# Design review: a nanobody against a Listeria aquatica glycosyltransferase

This site set a problem of mixed chemistry. Its largely helical surface placed glutamates, which are costly to strip of water without a polar partner, beside leucines and aromatic rings, which favor burial. The target was a glycosyltransferase family 4 protein from Listeria aquatica, possibly a single domain of it, and the binder was a 115-residue nanobody.

Target sequence: MFILCVVSKKKVVQLRLIGPIDEGLKKTLQNYSITHGIDQQIQFLGRLGYREIWEELRQTDLGLCLLHPVPNYVESLPTKFFEYMAAGVPIVASNFPLWEEFFAINHVGLTCSPYQIEQLAGELAEIIETDDLLKFWANEGRRRFLEDYCWEQEEAKLIAFYKEVSVK

Starting nanobody: EVQLVESGGGLVQTGDSLRLSCAASGSTSGIGIMAWFRQAPGKQRELVARVFGSGKTIYADFAKVRFTISRDTAKQTVYLQMSSLRPEDTAVYYCAVHSKGERYWGQGTQVTVSS

Predicted complex (target, then binder):
């Protein structure tokens, strides 16, 4: 499972992948990126601890959750939505009906078709250049998480976080 | 607080054209994304087309050839020109906007295409 972070630094876009990745798939993605001259814009960060994930999300301009429809995904909300929201990271996600409803209520980003790749690229390019929109979605995501969702998602994370901080 | 009013729907024949309009009023200065969605009976609401503040347009595959989205920024109005209409285009068409990142919906306008 991956957390996909888009970072825009002075009009240079970086994609950061957090999580374990099969070595064969990693090699395929690396070869693709070299062939297309974008290998310096893709970073494979591997498995990170909770604190390190947090530090990466703090620097992230846009979080992605772009999945093709399979029954398990379309019938549930991914936990990464709440991780993005807690960190103030706006989201671009697949346009599954349940996810559409979630975005309509919480104002955390935009849903897009995962199938129309050129259209998706155009939407991402427009969104990443619109700072006030990104800031609004980031602030609303954090607000909604703290007000309405953090008890549901927070108990285990908060306990682990306090145990980590208390050791120091 | 943005109010959206759609118009231009109706009953037409296969092959006809229609132009839908959606006028935005209220706090419209937050220029953003404007879109058309549709919902056919028994189906989920789906994107037809979207236009960004830059003027960039995005279309669903079924709409790319036959439909054109446009906006009049001075009137804060978004249009959907639909041509070569087919029975499968029968749906309630909804206008949607993002104003300062918050999404607003219109009440919808019915388009019915008969054979």
């Amino acid at each position: 499972m991956f957390i996909l972070c888009v970072v825009s630094k002075k009009k240079v876009v970086q994609l950061r992948l957090i999580g374990p990745i099969d070595e064969g798939l990693k090699k395929t993605l690396q070869n693709y990126s070299i062939t297309h001259g974008i290998d310096q814009q893709i970073q494979f960060l591997g498995r990170l601890g909770y604190r390190e994930i947090w530090e990466e999300l703090r620097q992230t301009d846009l979080g992605l959750c772009l999945l093709h429809p399979v029954p398990n995904y379309v019938e549930s909300l991914p936990t990464k939505f709440f991780e993005y929201m807690a960190a103030g990271v706006p989201i671009v996600a697949s346009n599954f009906p349940l996810w559409e409803e979630f975005f309509a209520i919480n104002h955390v980003g935009l849903t897009c078709s995962p199938y129309q790749i050129e259209q998706l690229a155009g939407e991402l390019a427009e969104i990443i250049e619109t700072d006030d929109l990104l800031k609004f979605w980031a602030n609303e995501g954090r607000r909604r998480f703290l007000e309405d969702y953090c008890w549901e998602q927070e108990e285990a994370k908060l306990i682990a976080f306090y145990k980590e901080v208390s050791v120091k | 607080e943005v109010q959206l009013v759609e118009s231009g729907g109706g009953l037409v024949q296969t092959g006809d054209s229609l132009r839908l309009s959606c006028a935005a009023s209220g706090s419209t200065s937050g220029i953003g994304i404007m879109a058309w969605f549709r919902q056919a009976p028994g189906k989920q609401r789906e994107l037809v087309a979207r236009v960004f503040g830059s003027g960039k347009t995005i279309y669903a595959d079924f709409a790319k050839v036959r439909f054109t989205i446009s906006r009049d920024t001075a009137k804060q109005t978004v249009y959907l020109q639909m041509s070569s209409l087919r029975p499968e285009d029968t749906a309630v068409y909804y206008c949607a906007v993002h104003s300062k990142g918050e999404r607003y919906w219109g009440q919808g306008t019915q388009v019915t295409v008969s054979s």

All structures were computed, and every gain or loss in binding was a prediction, with nothing measured. Numbering runs sequentially along each chain and follows no antibody scheme. Each trial was built on and compared with the parent sequence, meaning the best design up to that point.

## The CDR3 and CDR2 contacts

Trial 1 made H98S+E102T in CDR3. Binder H98 had only grazed target G109, L110 and W137, while binder E102 lay against target H107 and F136. The variant behaved in the prediction as a severely compromised binder. It could not be placed reliably on the target. Both new side chains were small and polar and may have covered too little surface, though their effects could not be separated.

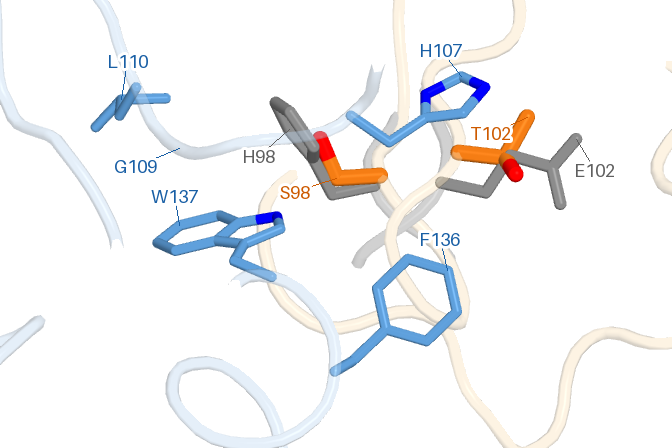
H98S+E102T overlaid on the parent's pose near target H107, L110, F136 and W137, with old side chains gray, new ones orange and target residues blue. These views use one predicted model apiece and draw its polar contacts as dashes; the text counts only contacts that most of the models share.

Trial 2 made F52K+K56M in CDR2. Binder F52 had rested on target E123 and E126, and binder K56 on E126. The predicted outcome for engagement of the target was a large loss, and no dependable pose emerged. Moving a lysine along this acidic patch evidently did not make up for giving up the ring and the original lysine.

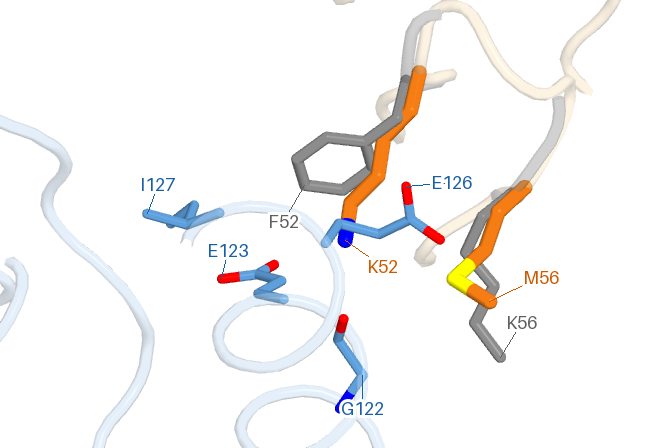
F52K+K56M overlaid on the parent's pose beside target E123, E126 and I127.

Trial 3 evaluated H98E alone, at the histidine that brushed target G109, L110 and W137. This binder was predicted to bind far more weakly than the parent sequence, and its position was uncertain. A carboxylate probably paid a heavy price for shedding water beside leucine and tryptophan, neither of which could balance its charge.

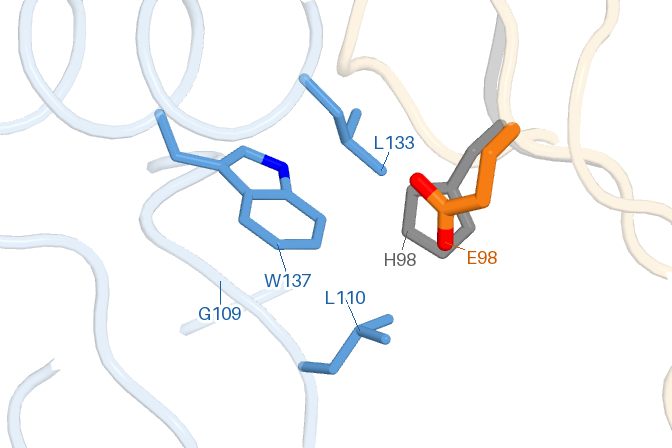
H98E near target G109, L110, L133 and W137.

Trial 4 made R50K+I58P. Binder R50 had touched target L110 and formed a salt bridge with E123, while binder I58 lay against target Q119 and E123. Predicted binding by the variant trailed far behind that of the parent sequence, with no trustworthy pose. Lysine kept the charge but lacked arginine's reach and hydrogen-bonding range, and proline could have distorted CDR2. Either might have been responsible.

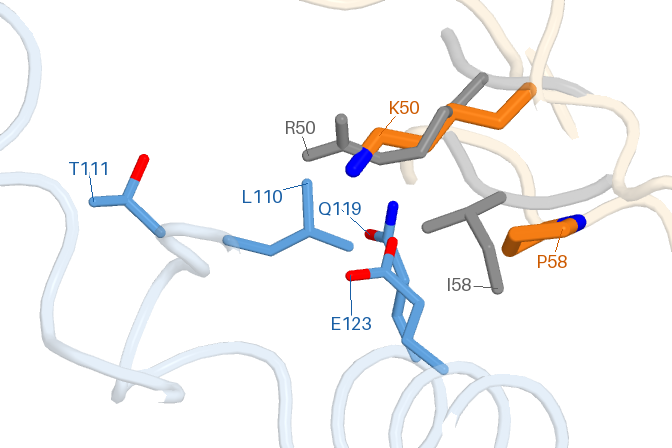
R50K+I58P near target L110, T111, Q119 and E123.

## Around target E100 and L110

Trial 5 made H98E+R103N, replacing the binder histidine that skimmed target L110 and the binder arginine that formed a salt bridge with target E100. The modelling suggested that the pair left affinity much lower. No reliable complex was found. H98E had been harmful alone, so this said little about position 103.

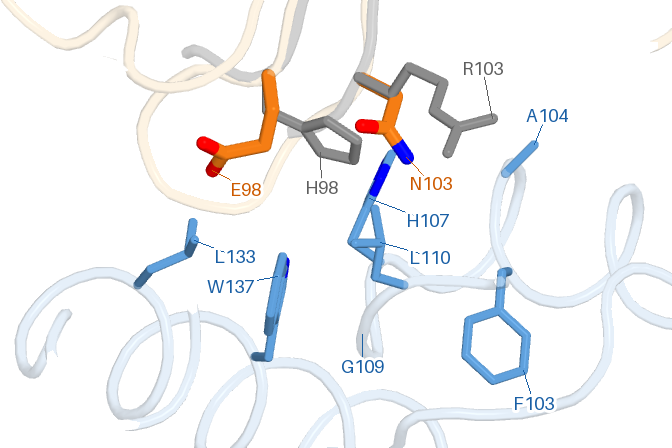
H98E+R103N overlaid on the parent's pose near target A104, H107, L110 and W137.

Trial 6 made Y59G+R103Y. Binder Y59 had made glancing contact with target Q116 and Q119, and binder R103 had paired with target E100. The expected effect on affinity was strongly detrimental, and the binder's placement was unresolved. Tyrosine could not supply the salt bridge, and glycine may also have loosened the strand at the end of CDR2.

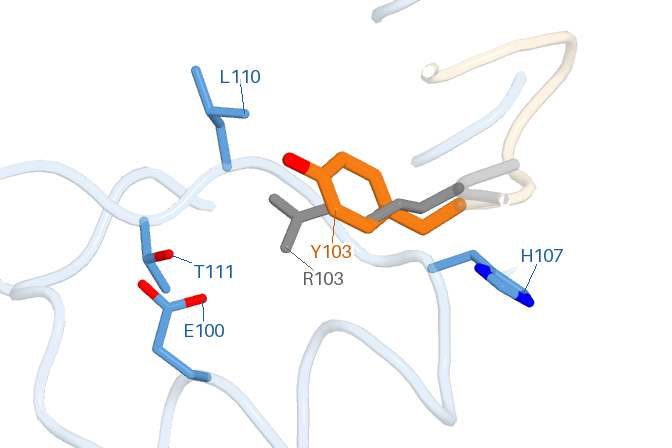
R103Y from this variant overlaid on the parent's pose near target E100, H107 and L110.

Trial 7 made R103N alone, at the binder's salt bridge to target E100. The variant was modelled as a badly compromised binder, again without a credible pose. This single change was enough for a large loss, probably because a short, neutral amide could neither reach the glutamate nor offset its charge.

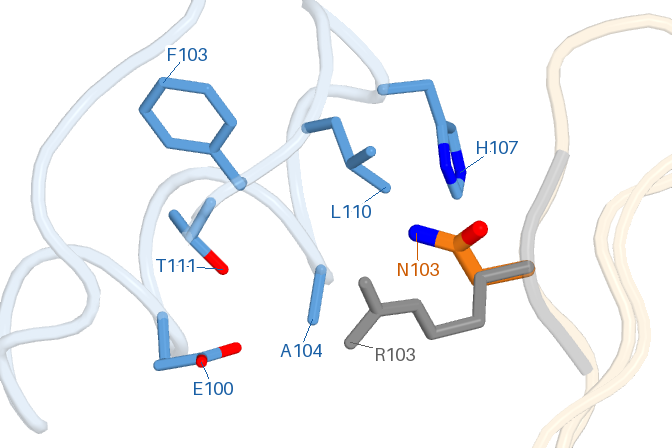
R103N overlaid on the parent's pose near target E100, A104 and H107.

Trial 8 made H98Y+E102P. Binder H98 had sat loosely by target G109, L110 and W137, and binder E102 against target H107 and F136. The computed outcome for engagement was a large improvement, and the variant became the parent sequence.

Binder Y98 now pressed against target L110, and binder P102 against H107. Binder K100 gained contact with target D132 and F136, binder F52 exchanged target E123 for I127, and binder G101 lost its backbone hydrogen bond to target W137. The larger ring plausibly covered the leucine better, while proline may have stiffened CDR3 and removed an acid from an already acidic interface. Neither change was tested alone, so the credit belonged to the pair.

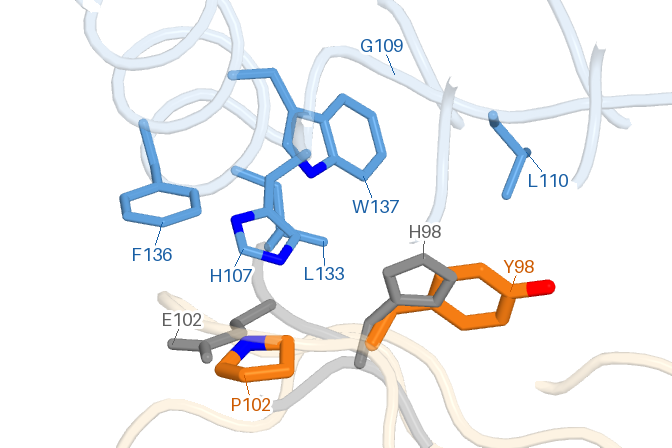
H98Y+E102P near target H107, L110, F136 and W137.

## Target L133 and the acidic helix

Trial 9 evaluated G32Y+I33E in CDR1. Binder G32 had only just reached target L133, and binder I33 had rested against it. This binder was expected to bind far more weakly than the parent sequence, and no convincing pose was found. Glutamate was likely a poor neighbor for leucine, and a bulky ring in place of glycine may have crowded or reshaped the loop.

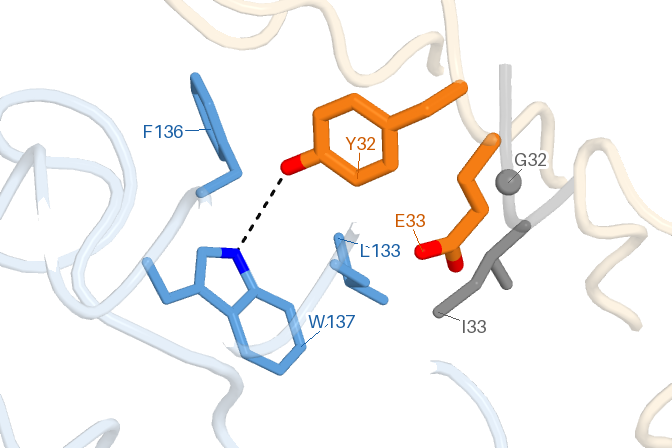
G32Y+I33E near target L133, F136 and W137.

Trial 10 made R50N. In the parent sequence, binder R50 touched target L110, hydrogen-bonded to the T111 backbone and formed a salt bridge with E123. Modelled binding by the variant trailed that of the parent sequence. The nanobody adopted a different pose, in which N50 merely brushed target L133. The arginine's spread of contacts had probably helped fix the binder's orientation.

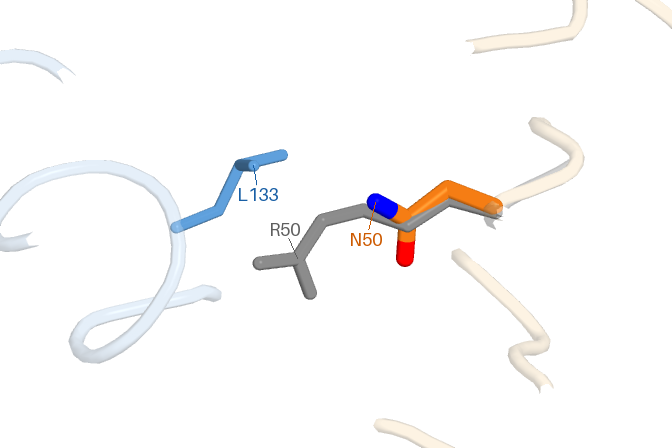
R50N near target L133, with the earlier binder overlaid on the new pose.

Trial 11 made I58S, where the binder's isoleucine had lain against target Q119, G122 and E123. The prediction was that this change left affinity higher, and it was carried into the parent sequence.

Binder S58 stayed against target Q119 and E123 and added a hydrogen bond to E123. A small hydroxyl probably suited that carboxylate better than a branched hydrocarbon did. Elsewhere, binder F37 met target E100, F52 returned from target I127 to E123, and the Y59 backbone hydrogen-bonded to target Q116. Binder D61 lost its backbone hydrogen bond to Q116, and binder K64 its salt bridge with target E118. The gain may therefore also have reflected a resettling of the interface.

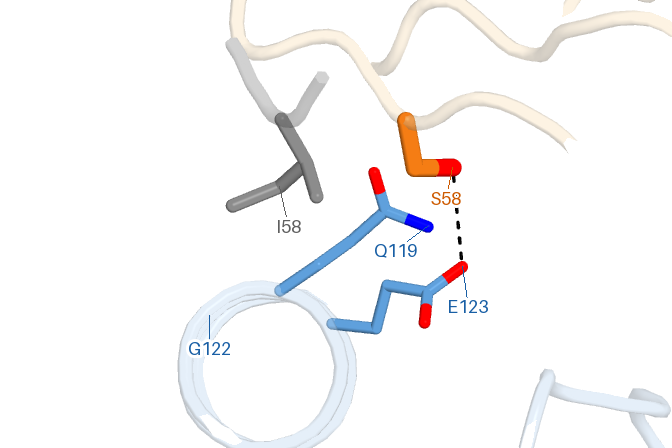
I58S beside target Q119, G122 and E123.

Trial 12 made S54W, at a binder serine that had hydrogen-bonded to target E126. The predicted effect on affinity was severely detrimental, and the complex could not be modelled with confidence. Tryptophan removed the hydroxyl and was probably too bulky for this turn of CDR2.

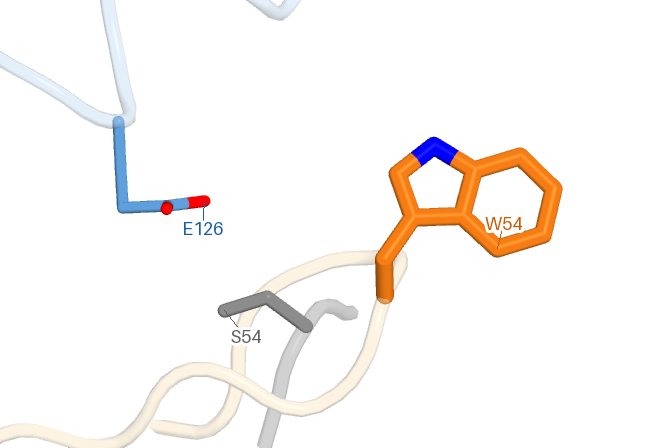
S54W beside target E126.

## The arginines and their neighbors

Trial 13 made R50Q+R103H. By this stage binder R50 formed salt bridges with target E100 and E123, alongside its L110 and T111 contacts. Binder R103 also paired with E100, lay against target A104 and made a backbone hydrogen bond to H107. The variant behaved as a greatly compromised binder in the model, with no settled pose. Two shorter, largely neutral residues presumably left the glutamates without charged partners.

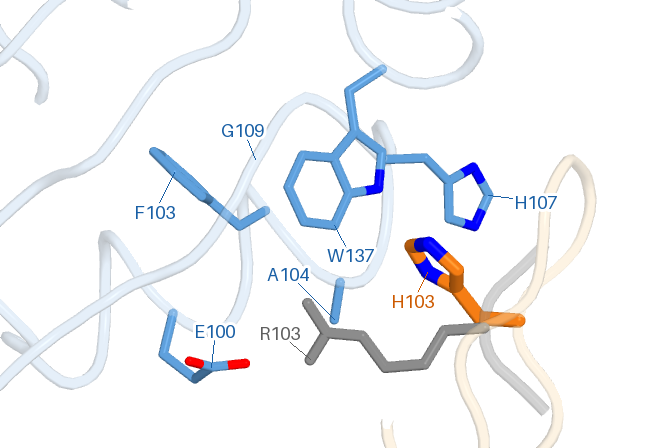
R103H from this variant overlaid on the parent's pose near target E100, A104 and H107.

Trial 14 made R103S alone, at the binder arginine that engaged target E100, A104 and H107. The expected outcome for engagement was a loss. Binder S103 hydrogen-bonded to H107, but the salt bridge and the A104 contact were gone, and binder F37 no longer touched E100. The hydrogen bond apparently could not replace them. The penalty was milder than for R103N, although the parent sequences differed.

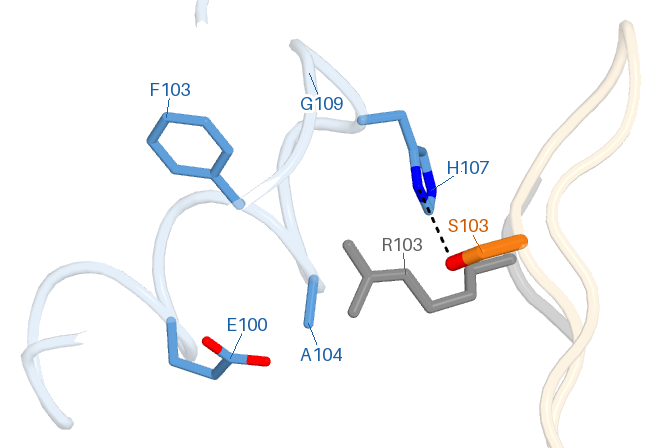
R103S near target E100, A104 and H107.

Trial 15 evaluated S99T+R103F. Binder S99 had lightly touched target L133 and F136, while binder R103 engaged target E100, A104 and H107. This binder was predicted to bind much more weakly than the parent sequence. T99 kept the same faint contacts, F103 leaned on H107 without pairing with E100, and binder F37 again lost E100. The missing salt bridge was a likely cause, but the contacts did not explain why the loss exceeded that of R103S.

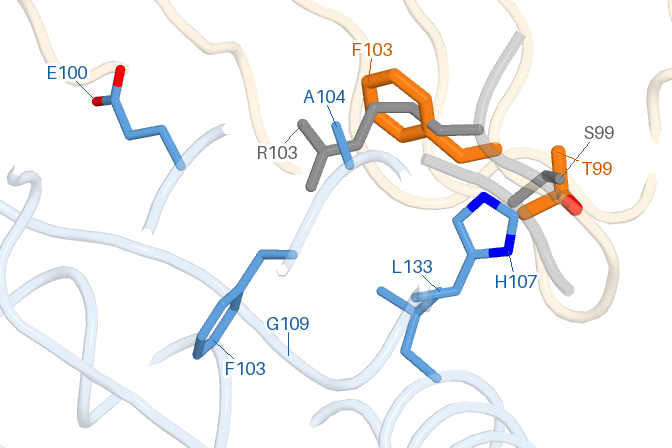
S99T+R103F near target E100, A104, H107 and L133.

Trial 16 made Y98K+R103H. Binder Y98 had covered target L110, and binder R103 had contacted target E100, A104 and H107. Computed binding by the variant fell far short of the parent sequence, and its pose was unreliable. Lysine, like glutamate earlier, may have been ill suited beside the leucine, but the simultaneous loss of R103 prevented a firm conclusion.

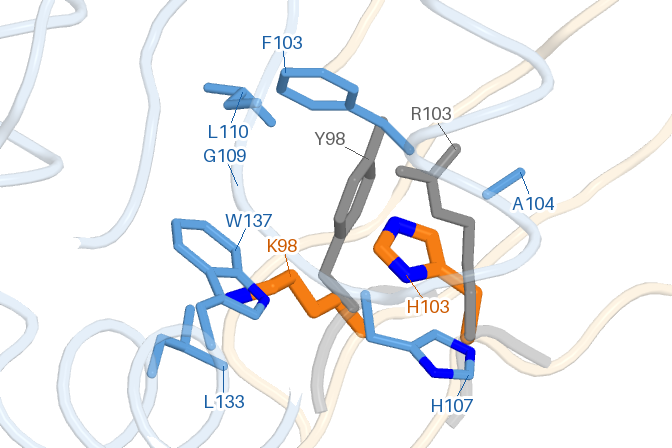
Y98K+R103H overlaid on the parent's pose near target A104, H107, L110 and W137.

## Between target L110 and E126

Trial 17 made F52D, where the binder's ring had spanned target L110, E123 and E126. It would seem from the prediction that this left affinity far lower. No well-defined complex resulted. Aspartate gave up the ring's broad surface and probably suffered repulsion from both glutamates.

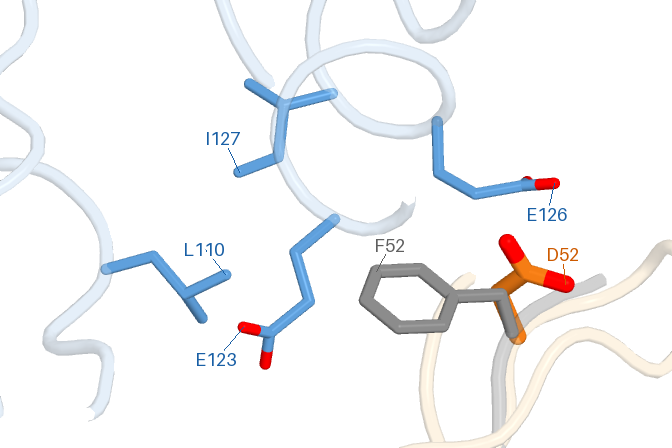
F52D overlaid on the parent's pose near target L110, E123 and E126.

Trial 18 made R50I+F52T. Binder R50 had linked target E100, L110, T111 and E123, and binder F52 had covered target L110, E123 and E126. The modelled effect on affinity was highly detrimental. In a different pose, I50 met L110 and W137 with no salt bridges, and T52 only skimmed the ring's former partners. The new hydrophobic contact apparently did not repay the lost charge pairing and surface coverage.

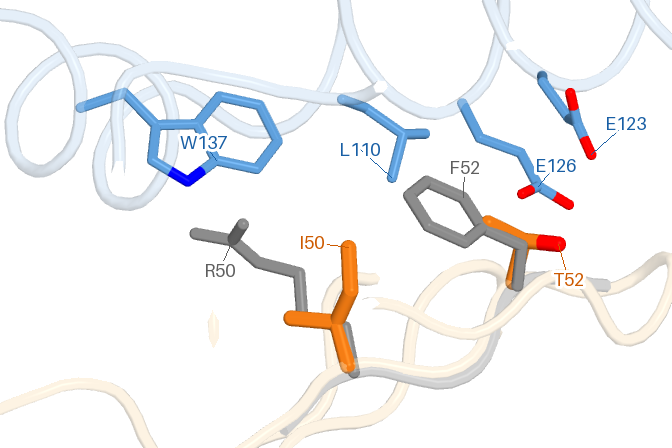
R50I+F52T near target L110, E123, E126 and W137, with the earlier binder overlaid on the new pose.

## What this target wants

The best design came from trial 11 and carried I58S+H98Y+E102P. It was predicted to bind far better than the starting nanobody, with a confidently modelled interface.

Final nanobody: EVQLVESGGGLVQTGDSLRLSCAASGSTSGIGIMAWFRQAPGKQRELVARVFGSGKTSYADFAKVRFTISRDTAKQTVYLQMSSLRPEDTAVYYCAVYSKGPRYWGQGTQVTVSS

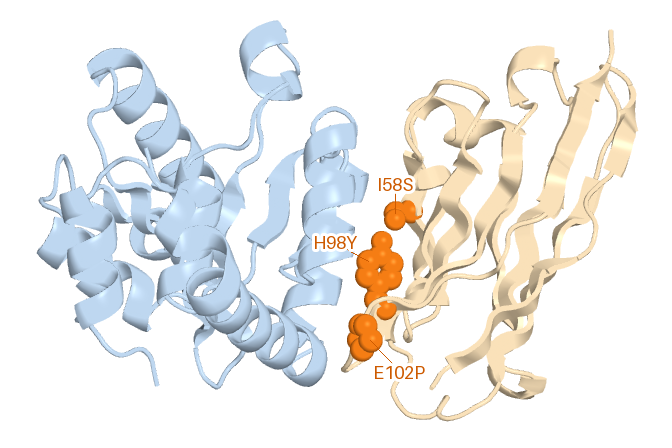
The final complex, with the target pale blue, the binder pale orange and the side chains that differ from the start as orange spheres.

The predictions favored long, positively charged side chains at binder positions 50 and 103. R50 reached target E100 and E123, R103 paired with E100, and every variant lacking either arginine fared worse. Along the acidic helix, they favored small hydroxyl groups, with binder S54 bonding to target E126 and S58 to E123.

Over target L110, the predictions favored aromatic rings at binder positions 52 and 98, with Y98 supported only in combination with P102. Binder I33 against target L133 and K56 against E126 also seemed worth keeping, though each was changed only as part of a pair. Binder Y59 and D61 added hydrogen bonds around target Q116, and the framework contacts of F37 and Q44 went untested.

The clearest things to avoid, by prediction, were an acid at binder position 52 or 98, a bulky residue at 54, and a neutral replacement for either arginine.